A serine at the end of a helix sits in the middle of this site on the ribonuclease VapC, between an aspartate and a run of hydrophobic side chains. The VapC comes from the Patescibacteria group, and the sequence may cover just one domain. The binder was a 126-residue nanobody, mutated in rounds, with each variant compared against the best design so far, called the reference. All structures and binding outcomes here were estimated by computation, and none was measured.

Target sequence: MEKIVIDTDILINYWRGEVAPLSELLKQGAEGSLELVASPIMLFEFYSGLELESPASRERADLLFSQFFIQDVTPPIAKLAAQLVRKNKLEGKVGKLDVLIAATAMILGAKLLTENRRHFTLIPGVHFVE

Starting nanobody: DVQLVESGGGLVQAGGSLRVSCAASGRSVNDYNMGWFRQAPGKEREFVAAILWFIDSTYYADSVKGRFTISRDSAKNTVYLQMNSLKPEDTAVYYCAANRRGSLNRFRRGLGLDYWGQGTQVTVSS

Here is the predicted structure of the unmutated complex.
């Protein structure tokens, strides 16, 4: 089954009304034809937004994230991210949280959906959703 | 690994209430998606309720919504299903189930549920 890691910016845009491209992927995930993946890093980034101050907003976000497989940041993922930073001299060029998201996709054999492809193309081995 | 043991089943009159429990051992219930399924004789096992490890909200099958409540007690390492306004059609073996990962949609379908209890019988008489 195909796995797709969804970057935080895609989730934020969907939340604010930009239904594509995530809306179609959510339908496919509900049908069981693919698996949507999120990281606790994305939970941290998303739930820290001021739009999440109300209980109603948090319940809505809970329903959105209930549609995802939540992949922990495991020691293998952390070590791969560290290796990517070191071997490719990414410090100062790519945010460390983004490298962890990329490493998550790589360990899972998943494609990455993001609006910031340029930052992730500096990381070898990332496969994007076209 | 987590081991799950259900208890609290029994015979109850229609309109009554019953609470079933799922005691976990080996690992904390806070690390798992947890939920309840039921199977009546001659029927397929069906989803009843779930609580996900990372969100505060609870989820229910339409047939039980408003009557049943799932909850988690971390101190007792136990998940409960409070069943109110019971009907004869609620008669079934109730199973506790868990996984570490996966979406609510997969949980509802019984997909990727690695851990199951042995079940507890609930019988609702008219």
């Amino acid at each position: 089954m195909e796995k797709i890691v969804i970057d935080t910016d895609i989730l934020i845009n969907y939340w604010r009304g930009e239904v594509a491209p995530l809306s179609e992927l959510l339908k496919q995930g509900a049908e069981g034809s693919l698996e949507l993946v999120a990281s606790p890093i994305m939970l941290f980034e998303f739930y820290s937004g001021l739009e999440l101050e109300s209980p109603a907003s948090r319940e809505r976000a809970d329903l959105l994230f209930s549609q995802f497989f939540i992949q922990d940041v495991t020691p293998p993922i952390a070590k791969l991210a560290a290796q990517l930073v070191r071997k490719n001299k990414l410090e100062g060029k790519v945010g460390k949280l983004d490298v962890l998201i990329a490493a998550t996709a790589m360990i899972l054999g998943a494609k990455l959906l993001t609006e910031n492809r340029r930052h992730f193309t500096l990381i070898p081995g990332v496969h994007f959703v076209e | 690994d987590v081991q799950l043991v259900e208890s609290g089943g029994g015979l109850v009159q229609a309109g009554g209430s019953l609470r079933v429990s799922c005691a976990a051992s080996g690992r904390s219930v806070n690390d798992y998606n947890m939920g309840w399924f039921r199977q009546a004789p001659g029927k397929e096992r069906e989803f009843v309720a779930a609580i996900l490890w990372f969100i505060d909200s609870t989820y229910y099958a339409d047939s039980v919504k408003g009557r049943f409540t799932i909850s988690r007690d971390s101190a007792k390492n136990t998940v409960y299903l409070q069943m109110n306004s019971l009907k004869p059609e609620d008669t079934a073996v109730y199973y506790c189930a868990a996984n570490r990962r996966g979406s609510l949609n997969r949980f509802r379908r019984g997909l990727g549920l690695d851990y199951w209890g042995q079940g507890t019988q609930v019988t609702v008489s008219s």

Residues are numbered sequentially along each chain, without an antibody numbering scheme, and every mutation was in the nanobody. At the start, its CDR2 loop lay against the target's Leu43, Asp62, Phe65 and Ile70. CDR3 covered the target's Gln67 to Asp72 and reached across to Ala30, Glu31 and Glu35. Both loops touched that central serine, the target's Ser66.

## Round 1: Arg101, Ser103 and Asn105

The first variant combined Arg101→His, Ser103→Leu and Asn105→Met in CDR3. Arg101 had rested on the target's Phe69 and formed a salt bridge with its Asp72. Ser103 had touched the target's Gln67 and Phe68, and Asn105 its Ala30.

With these mutations in place, the target was predicted to be engaged far worse than by the reference. No reliable pose emerged. Larger hydrophobic side chains at 103 and 105 may have crowded the loop, but the three effects could not be separated.

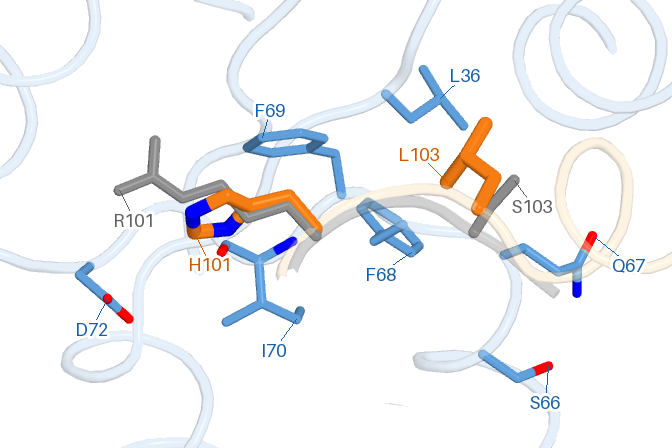
Arg101→His and Ser103→Leu laid onto the reference pose near the target's Gln67, Phe69 and Asp72, with old side chains gray, new ones orange and target residues blue. The close-ups each come from a single predicted structure, whose polar contacts are dashed; only those that persist from model to model count as bonds in the text.

## Round 2: Leu52 and Asn105

Leu52→Phe in CDR2 was paired with Asn105→Ser in CDR3. The leucine had packed against the target's Ser66, and the asparagine against its Ala30.

This variant was expected to bind less strongly than the reference. Its placement on the target was uncertain, so contacts offered no explanation, and neither mutation could be blamed individually.

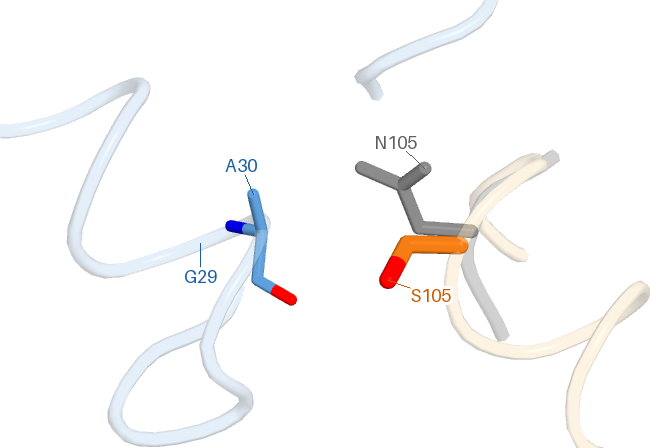
Asn105→Ser laid onto the reference pose beside the target's Gly29 and Ala30.

## Round 3: Gly102

Gly102→Ser added a small side chain where CDR3 had only grazed the target's Phe68 and Phe69.

The mutation weakened predicted binding and left no trustworthy pose. Glycine can adopt backbone angles that other residues resist, so its contribution may have been the shape it allowed the loop to take.

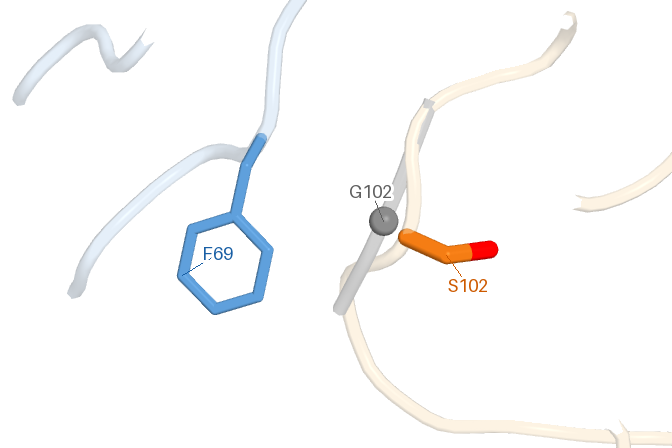
Gly102→Ser next to the target's Phe69.

## Round 4: Leu104 and Arg106

Next came Leu104→Tyr and Arg106→Ile. Leu104 had leaned on the target's Ser66, and their backbones had shared a hydrogen bond. Arg106 had made a salt bridge with the target's Glu35.

The pair severely compromised computed affinity, and the complex could not be modelled with confidence. Isoleucine cannot form a salt bridge, and tyrosine's bulk might have disturbed the backbone pairing. Either could have contributed.

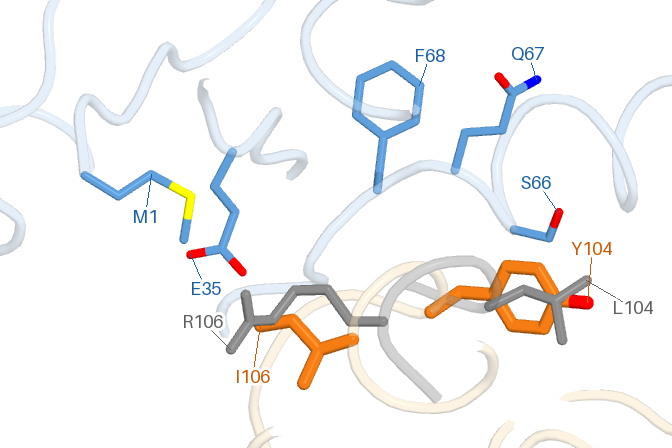
Leu104→Tyr and Arg106→Ile laid onto the reference pose near the target's Glu35, Ser66 and Gln67.

## Round 5: Arg101, Ser103 and Asn105

This round introduced Arg101→Asn, Ser103→Pro and Asn105→Ser. The old residues had contacted the target's Phe69 and Asp72, its Gln67 and Phe68, and its Ala30, respectively.

In the prediction, this variant engaged the target far better than the reference did, and all three mutations were carried forward. Asn101 gave up the salt bridge but stayed against the target's Phe69 and hydrogen-bonded to the backbone of its Ile70. Pro103 packed against the target's Gln67 and Phe69, while Ser105 remained on its Ala30. Elsewhere, the binder's Ser57 added packing and a backbone hydrogen bond with the target's Asp62, and the binder's Arg109 lost its bond to the target's Glu31.

A short amide suits an exposed backbone, and proline may have stiffened the loop in a useful shape. The credit, though, belonged to the set.

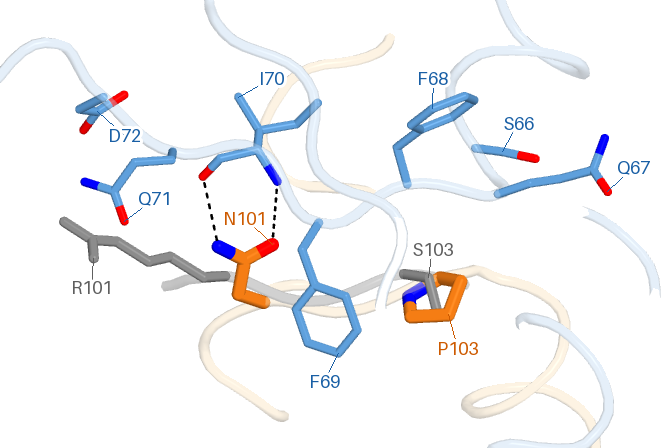
Arg101→Asn and Ser103→Pro along the target's Ser66 to Asp72.

## Round 6: Asn101

Asn101→Leu replaced the residue that lay on the target's Phe69 and bonded to its Ile70 backbone.

The variant was predicted to bind much less strongly than the reference, with no dependable pose. Leucine is close to asparagine in size, but its side chain cannot form hydrogen bonds. That suggested the polar link mattered more than extra hydrophobic surface.

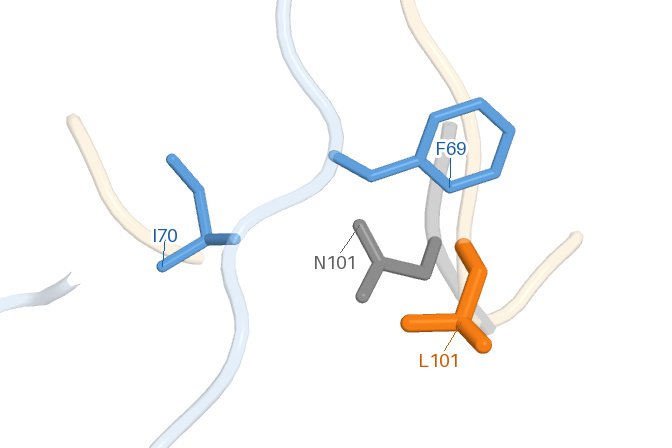
Asn101→Leu laid onto the reference pose by the target's Phe69 and Ile70.

## Round 7: Ser57 and Ser105

Ser57→Gly came with Ser105→Leu. Ser57 had packed against the target's Asp62 and hydrogen-bonded to it through both side chain and backbone. Ser105 had touched the target's Ala30.

Together they sharply weakened modelled binding, and the nanobody found no convincing position. Glycine removed a hydroxyl well suited to a carboxylate, while leucine put hydrophobic bulk at 105, as methionine had earlier. Their shares of the loss were unknown.

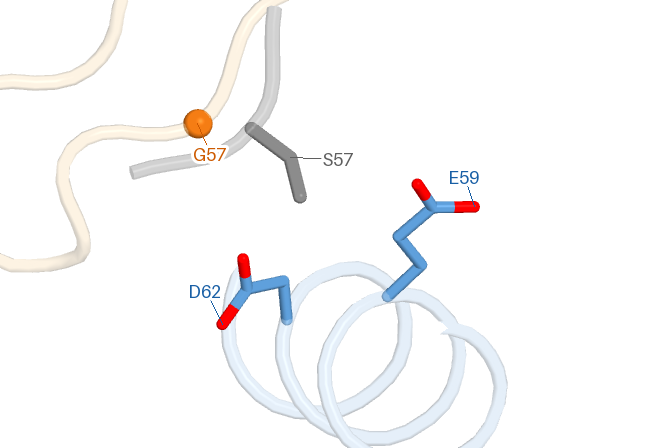
Ser57→Gly laid onto the reference pose near the target's Glu59 and Asp62.

## Round 8: Phe54, Asp56 and Gly102

This variant carried Phe54→Arg, Asp56→Arg and Gly102→Phe. Phe54 had nestled against the target's Phe65 and Ile70. Asp56 had just brushed the target's Asp62, and Gly102 its Phe68 and Phe69.

The combination greatly reduced predicted affinity and yielded no credible pose. A charge at 54 would face a hydrophobic patch, and a ring at 102 would sacrifice glycine's flexibility. Any attraction between Arg56 and the target's Asp62 was apparently too little to compensate.

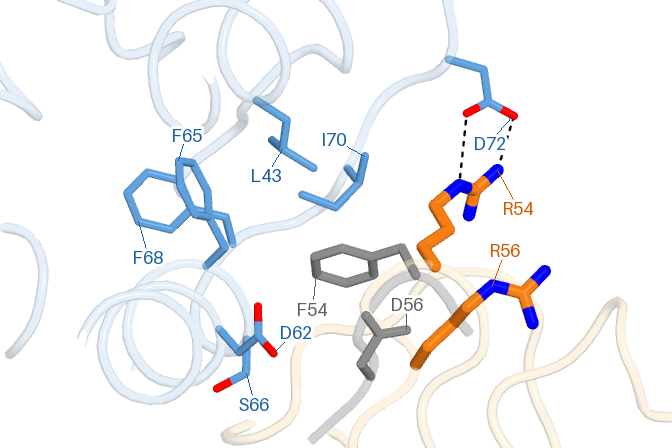
Phe54→Arg and Asp56→Arg near the target's Leu43, Asp62, Phe65 and Ile70.

## Round 9: Phe54 and Ser105

Phe54→Trp enlarged the ring lying on the target's Phe65 and Ile70, and Ser105→Asp placed a charge beside its Ala30.

With both in place, the target was engaged better in the model, and this variant became the reference. Trp54 kept the old contacts and reached the target's Leu43. Asp105 stayed on the target's Ala30, packed against its Gln67, and hydrogen-bonded to that glutamine through side chain and backbone. The binder's Tyr59 and Arg106 also gained packing on the target's Leu63 and Gly32, respectively.

A carboxylate is a good partner for a glutamine amide, and a larger ring covers more hydrophobic surface. This round alone could not say which helped.

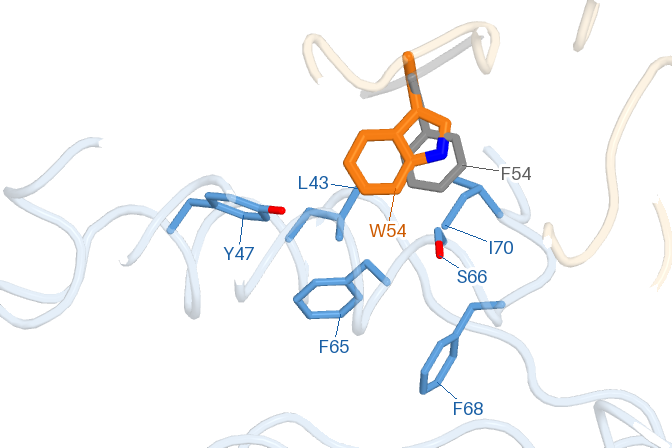
Phe54→Trp among the target's Leu43, Tyr47, Phe65 and Ile70.

## Round 10: Leu52 and Gly102

Leu52→Met was combined with Gly102→Ser. The leucine had rested on the target's Ser66, while the glycine had skimmed its Ser66, Phe68 and Phe69.

The variant was computed to bind less strongly than the reference. Neither new residue held a consistent contact. The binder's Pro103 picked up the target's Phe68, but Asp105 lost its packing and hydrogen bonds with the target's Gln67. Given round 3, serine at 102 may have shifted the loop, though methionine could also have contributed.

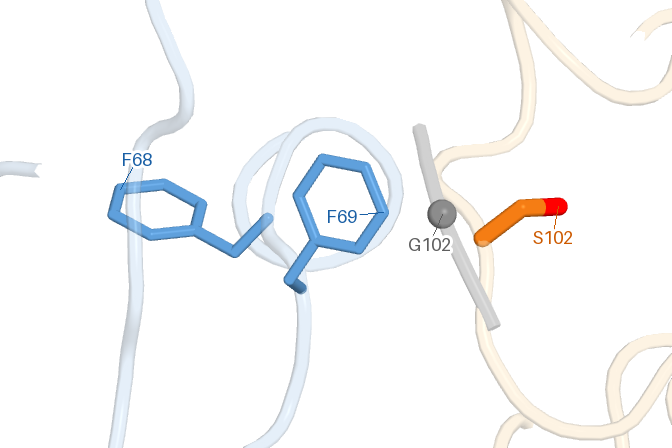
Gly102→Ser beside the target's Phe68 and Phe69.

## Round 11: Asn101

Asn101→Ile put a branched hydrophobic residue where the amide had met the target's Phe69 and Ile70 backbone.

Predicted binding weakened drastically, and no pose could be trusted. Isoleucine, like leucine, has no side-chain partner to offer the target's backbone, which strengthened the case for asparagine's hydrogen bond.

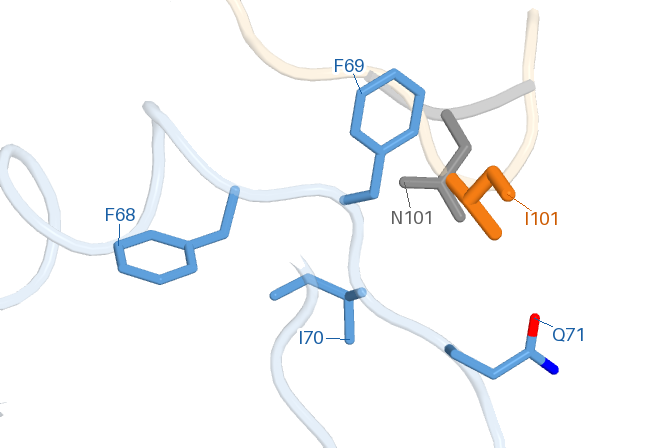
Asn101→Ile near the target's Phe68 to Gln71.

## Round 12: Leu52

Leu52→Phe was tried alone, again replacing the side chain that packed against the target's Ser66.

The mutation boosted expected affinity and joined the reference. The contacts did not explain why: Phe52 made only glancing contact with the target's Ser66, and the binder's Trp53 lost its packing on the target's Ile70. The same mutation had been part of a weaker prediction in round 2, so its value may have depended on the surrounding sequence.

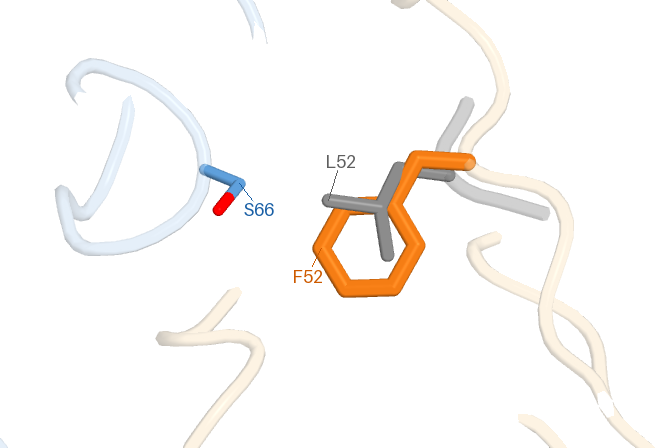
Leu52→Phe next to the target's Ser66.

## Round 13: Ser57

Ser57→Asn lengthened the residue that had packed and hydrogen-bonded against the target's Asp62.

With asparagine in place, the modelled nanobody engaged the target worse than the reference did. Asn57 still hydrogen-bonded to the target's Asp62 and now touched its Glu59, but the backbone bond and packing with Asp62 disappeared. The binder's Asp56 also came close to that aspartate, bringing like charges together. Serine's compact hydroxyl probably allowed a better fit.

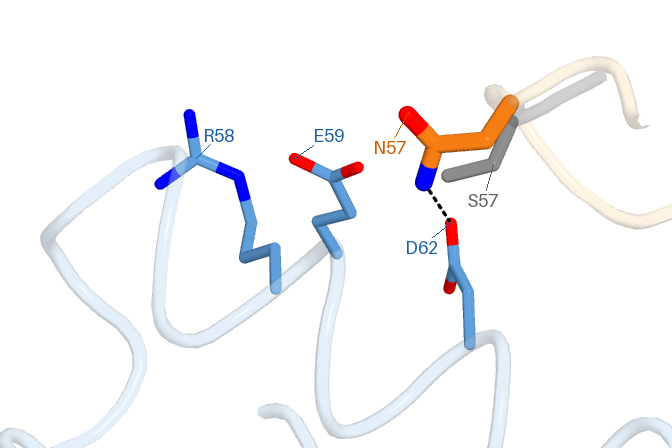
Ser57→Asn by the target's Arg58, Glu59 and Asp62.

## Round 14: Trp54

Trp54→Phe restored the original ring where tryptophan had covered the target's Leu43, Phe65 and Ile70.

This variant was predicted to bind more strongly and became the reference. Phe54 gave up the target's Leu43 but kept its Phe65 and Ile70. Nearby, Phe52 settled onto the target's Ser66, Trp53 regained its Ile70, and Asp56 made a backbone hydrogen bond to its Asp62.

The smaller ring seemed to let the whole of CDR2 sit better. This also pointed to Asp105 as the likelier source of the gain in round 9, although position 52 had changed since then.

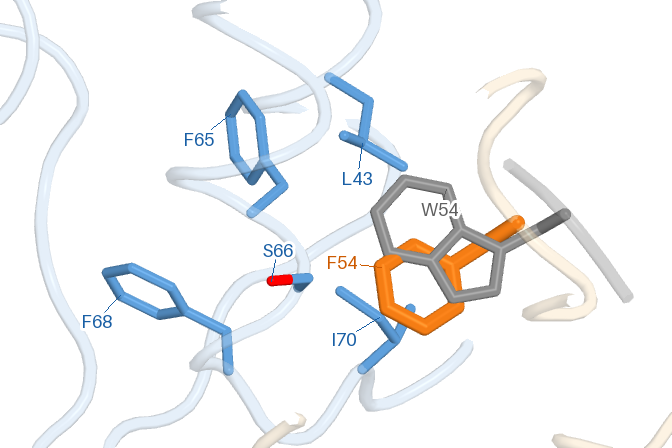
Trp54→Phe against the target's Leu43, Phe65 and Ile70.

## Round 15: Phe54 and Ser57

Phe54→Val was paired with Ser57→Lys, altering the contacts with the target's Phe65 and Ile70 and with its Asp62.

The pair heavily compromised predicted affinity, leaving the pose unresolved. Valine may have been too short to cover the hydrophobic patch. Lysine, despite its complementary charge, may have been too long to replace serine. Neither was tested alone.

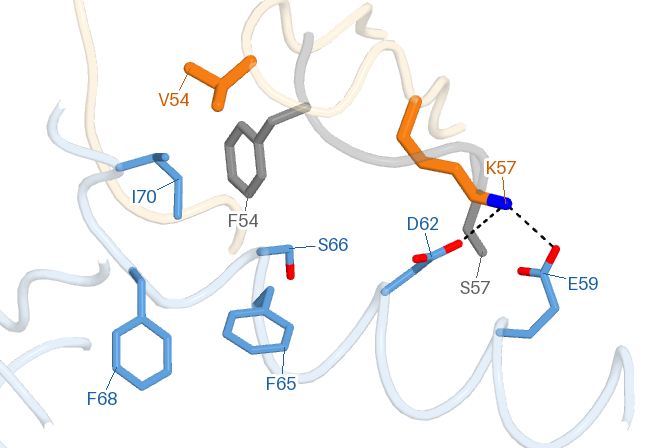
Phe54→Val and Ser57→Lys near the target's Asp62, Phe65 and Ile70.

## Round 16: Pro103

Pro103→Phe exchanged the proline lying against the target's Gln67 and Phe69 for an aromatic residue.

With phenylalanine there, the target was expected to be engaged far worse, and no reliable complex was obtained. The mutation both added bulk and released proline's backbone constraint, and either could have unsettled CDR3.

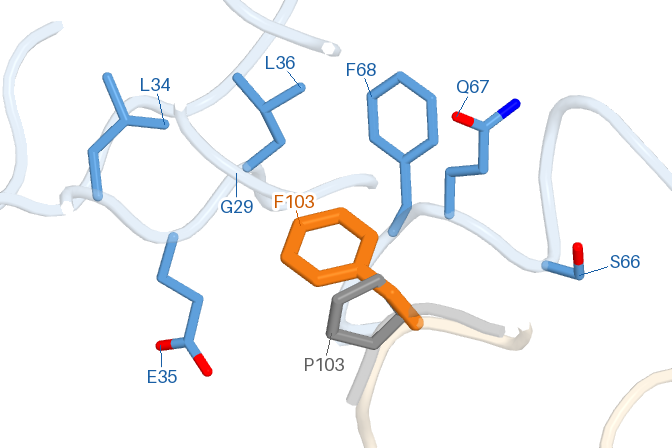
Pro103→Phe near the target's Leu36, Ser66, Gln67 and Phe68.

## The resulting design

The best design overall was the round 14 variant, carrying Leu52→Phe, Arg101→Asn, Ser103→Pro and Asn105→Asp relative to the start. It was predicted to bind far better than the starting nanobody, with a confidently modelled interface.

Final sequence: DVQLVESGGGLVQAGGSLRVSCAASGRSVNDYNMGWFRQAPGKEREFVAAIFWFIDSTYYADSVKGRFTISRDSAKNTVYLQMNSLKPEDTAVYYCAANRNGPLDRFRRGLGLDYWGQGTQVTVSS

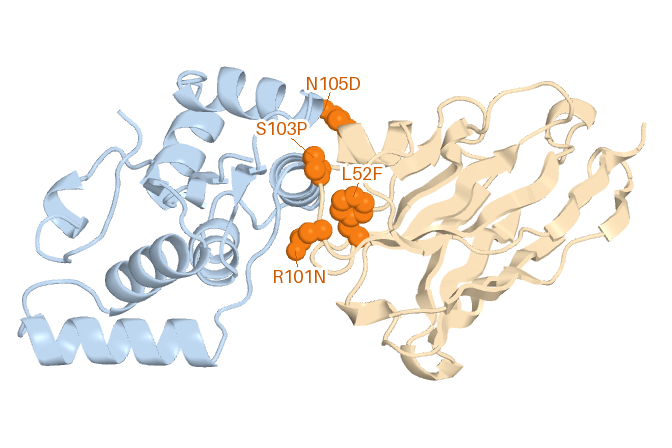
The whole final complex, with the target pale blue, the nanobody pale orange and side chains that differ from the start as orange spheres.

## What this target wants

In CDR2, the predictions favored phenylalanine at 54 over the target's Phe65 and Ile70, with Trp53 alongside. They favored a compact serine at 57 against the target's Asp62 and, in the later designs, phenylalanine at 52 by its Ser66.

In CDR3, they favored precise hydrogen bonds and a particular loop shape. Asn101 bonded to the target's Ile70 backbone, Leu104 paired with its Ser66 backbone, and Asp105 engaged its Gln67, with Gly102 and Pro103 in between. At the edges of the final model, the binder's Arg100 formed a salt bridge with the target's Asp72, while Arg106 and Arg109 bonded to the backbone of its Glu31 and Ala30.

The clearest things to avoid, judging by single mutations, were leucine or isoleucine at 101, serine at 102, phenylalanine at 103, asparagine at 57 and the oversized tryptophan at 54. Hydrophobic bulk at 105 and positive charges in CDR2 also fared poorly, though only in combinations. Overall, the predictions favored aromatic packing in CDR2 and compact residues, positioned to meet the target's polar groups, through the middle of CDR3.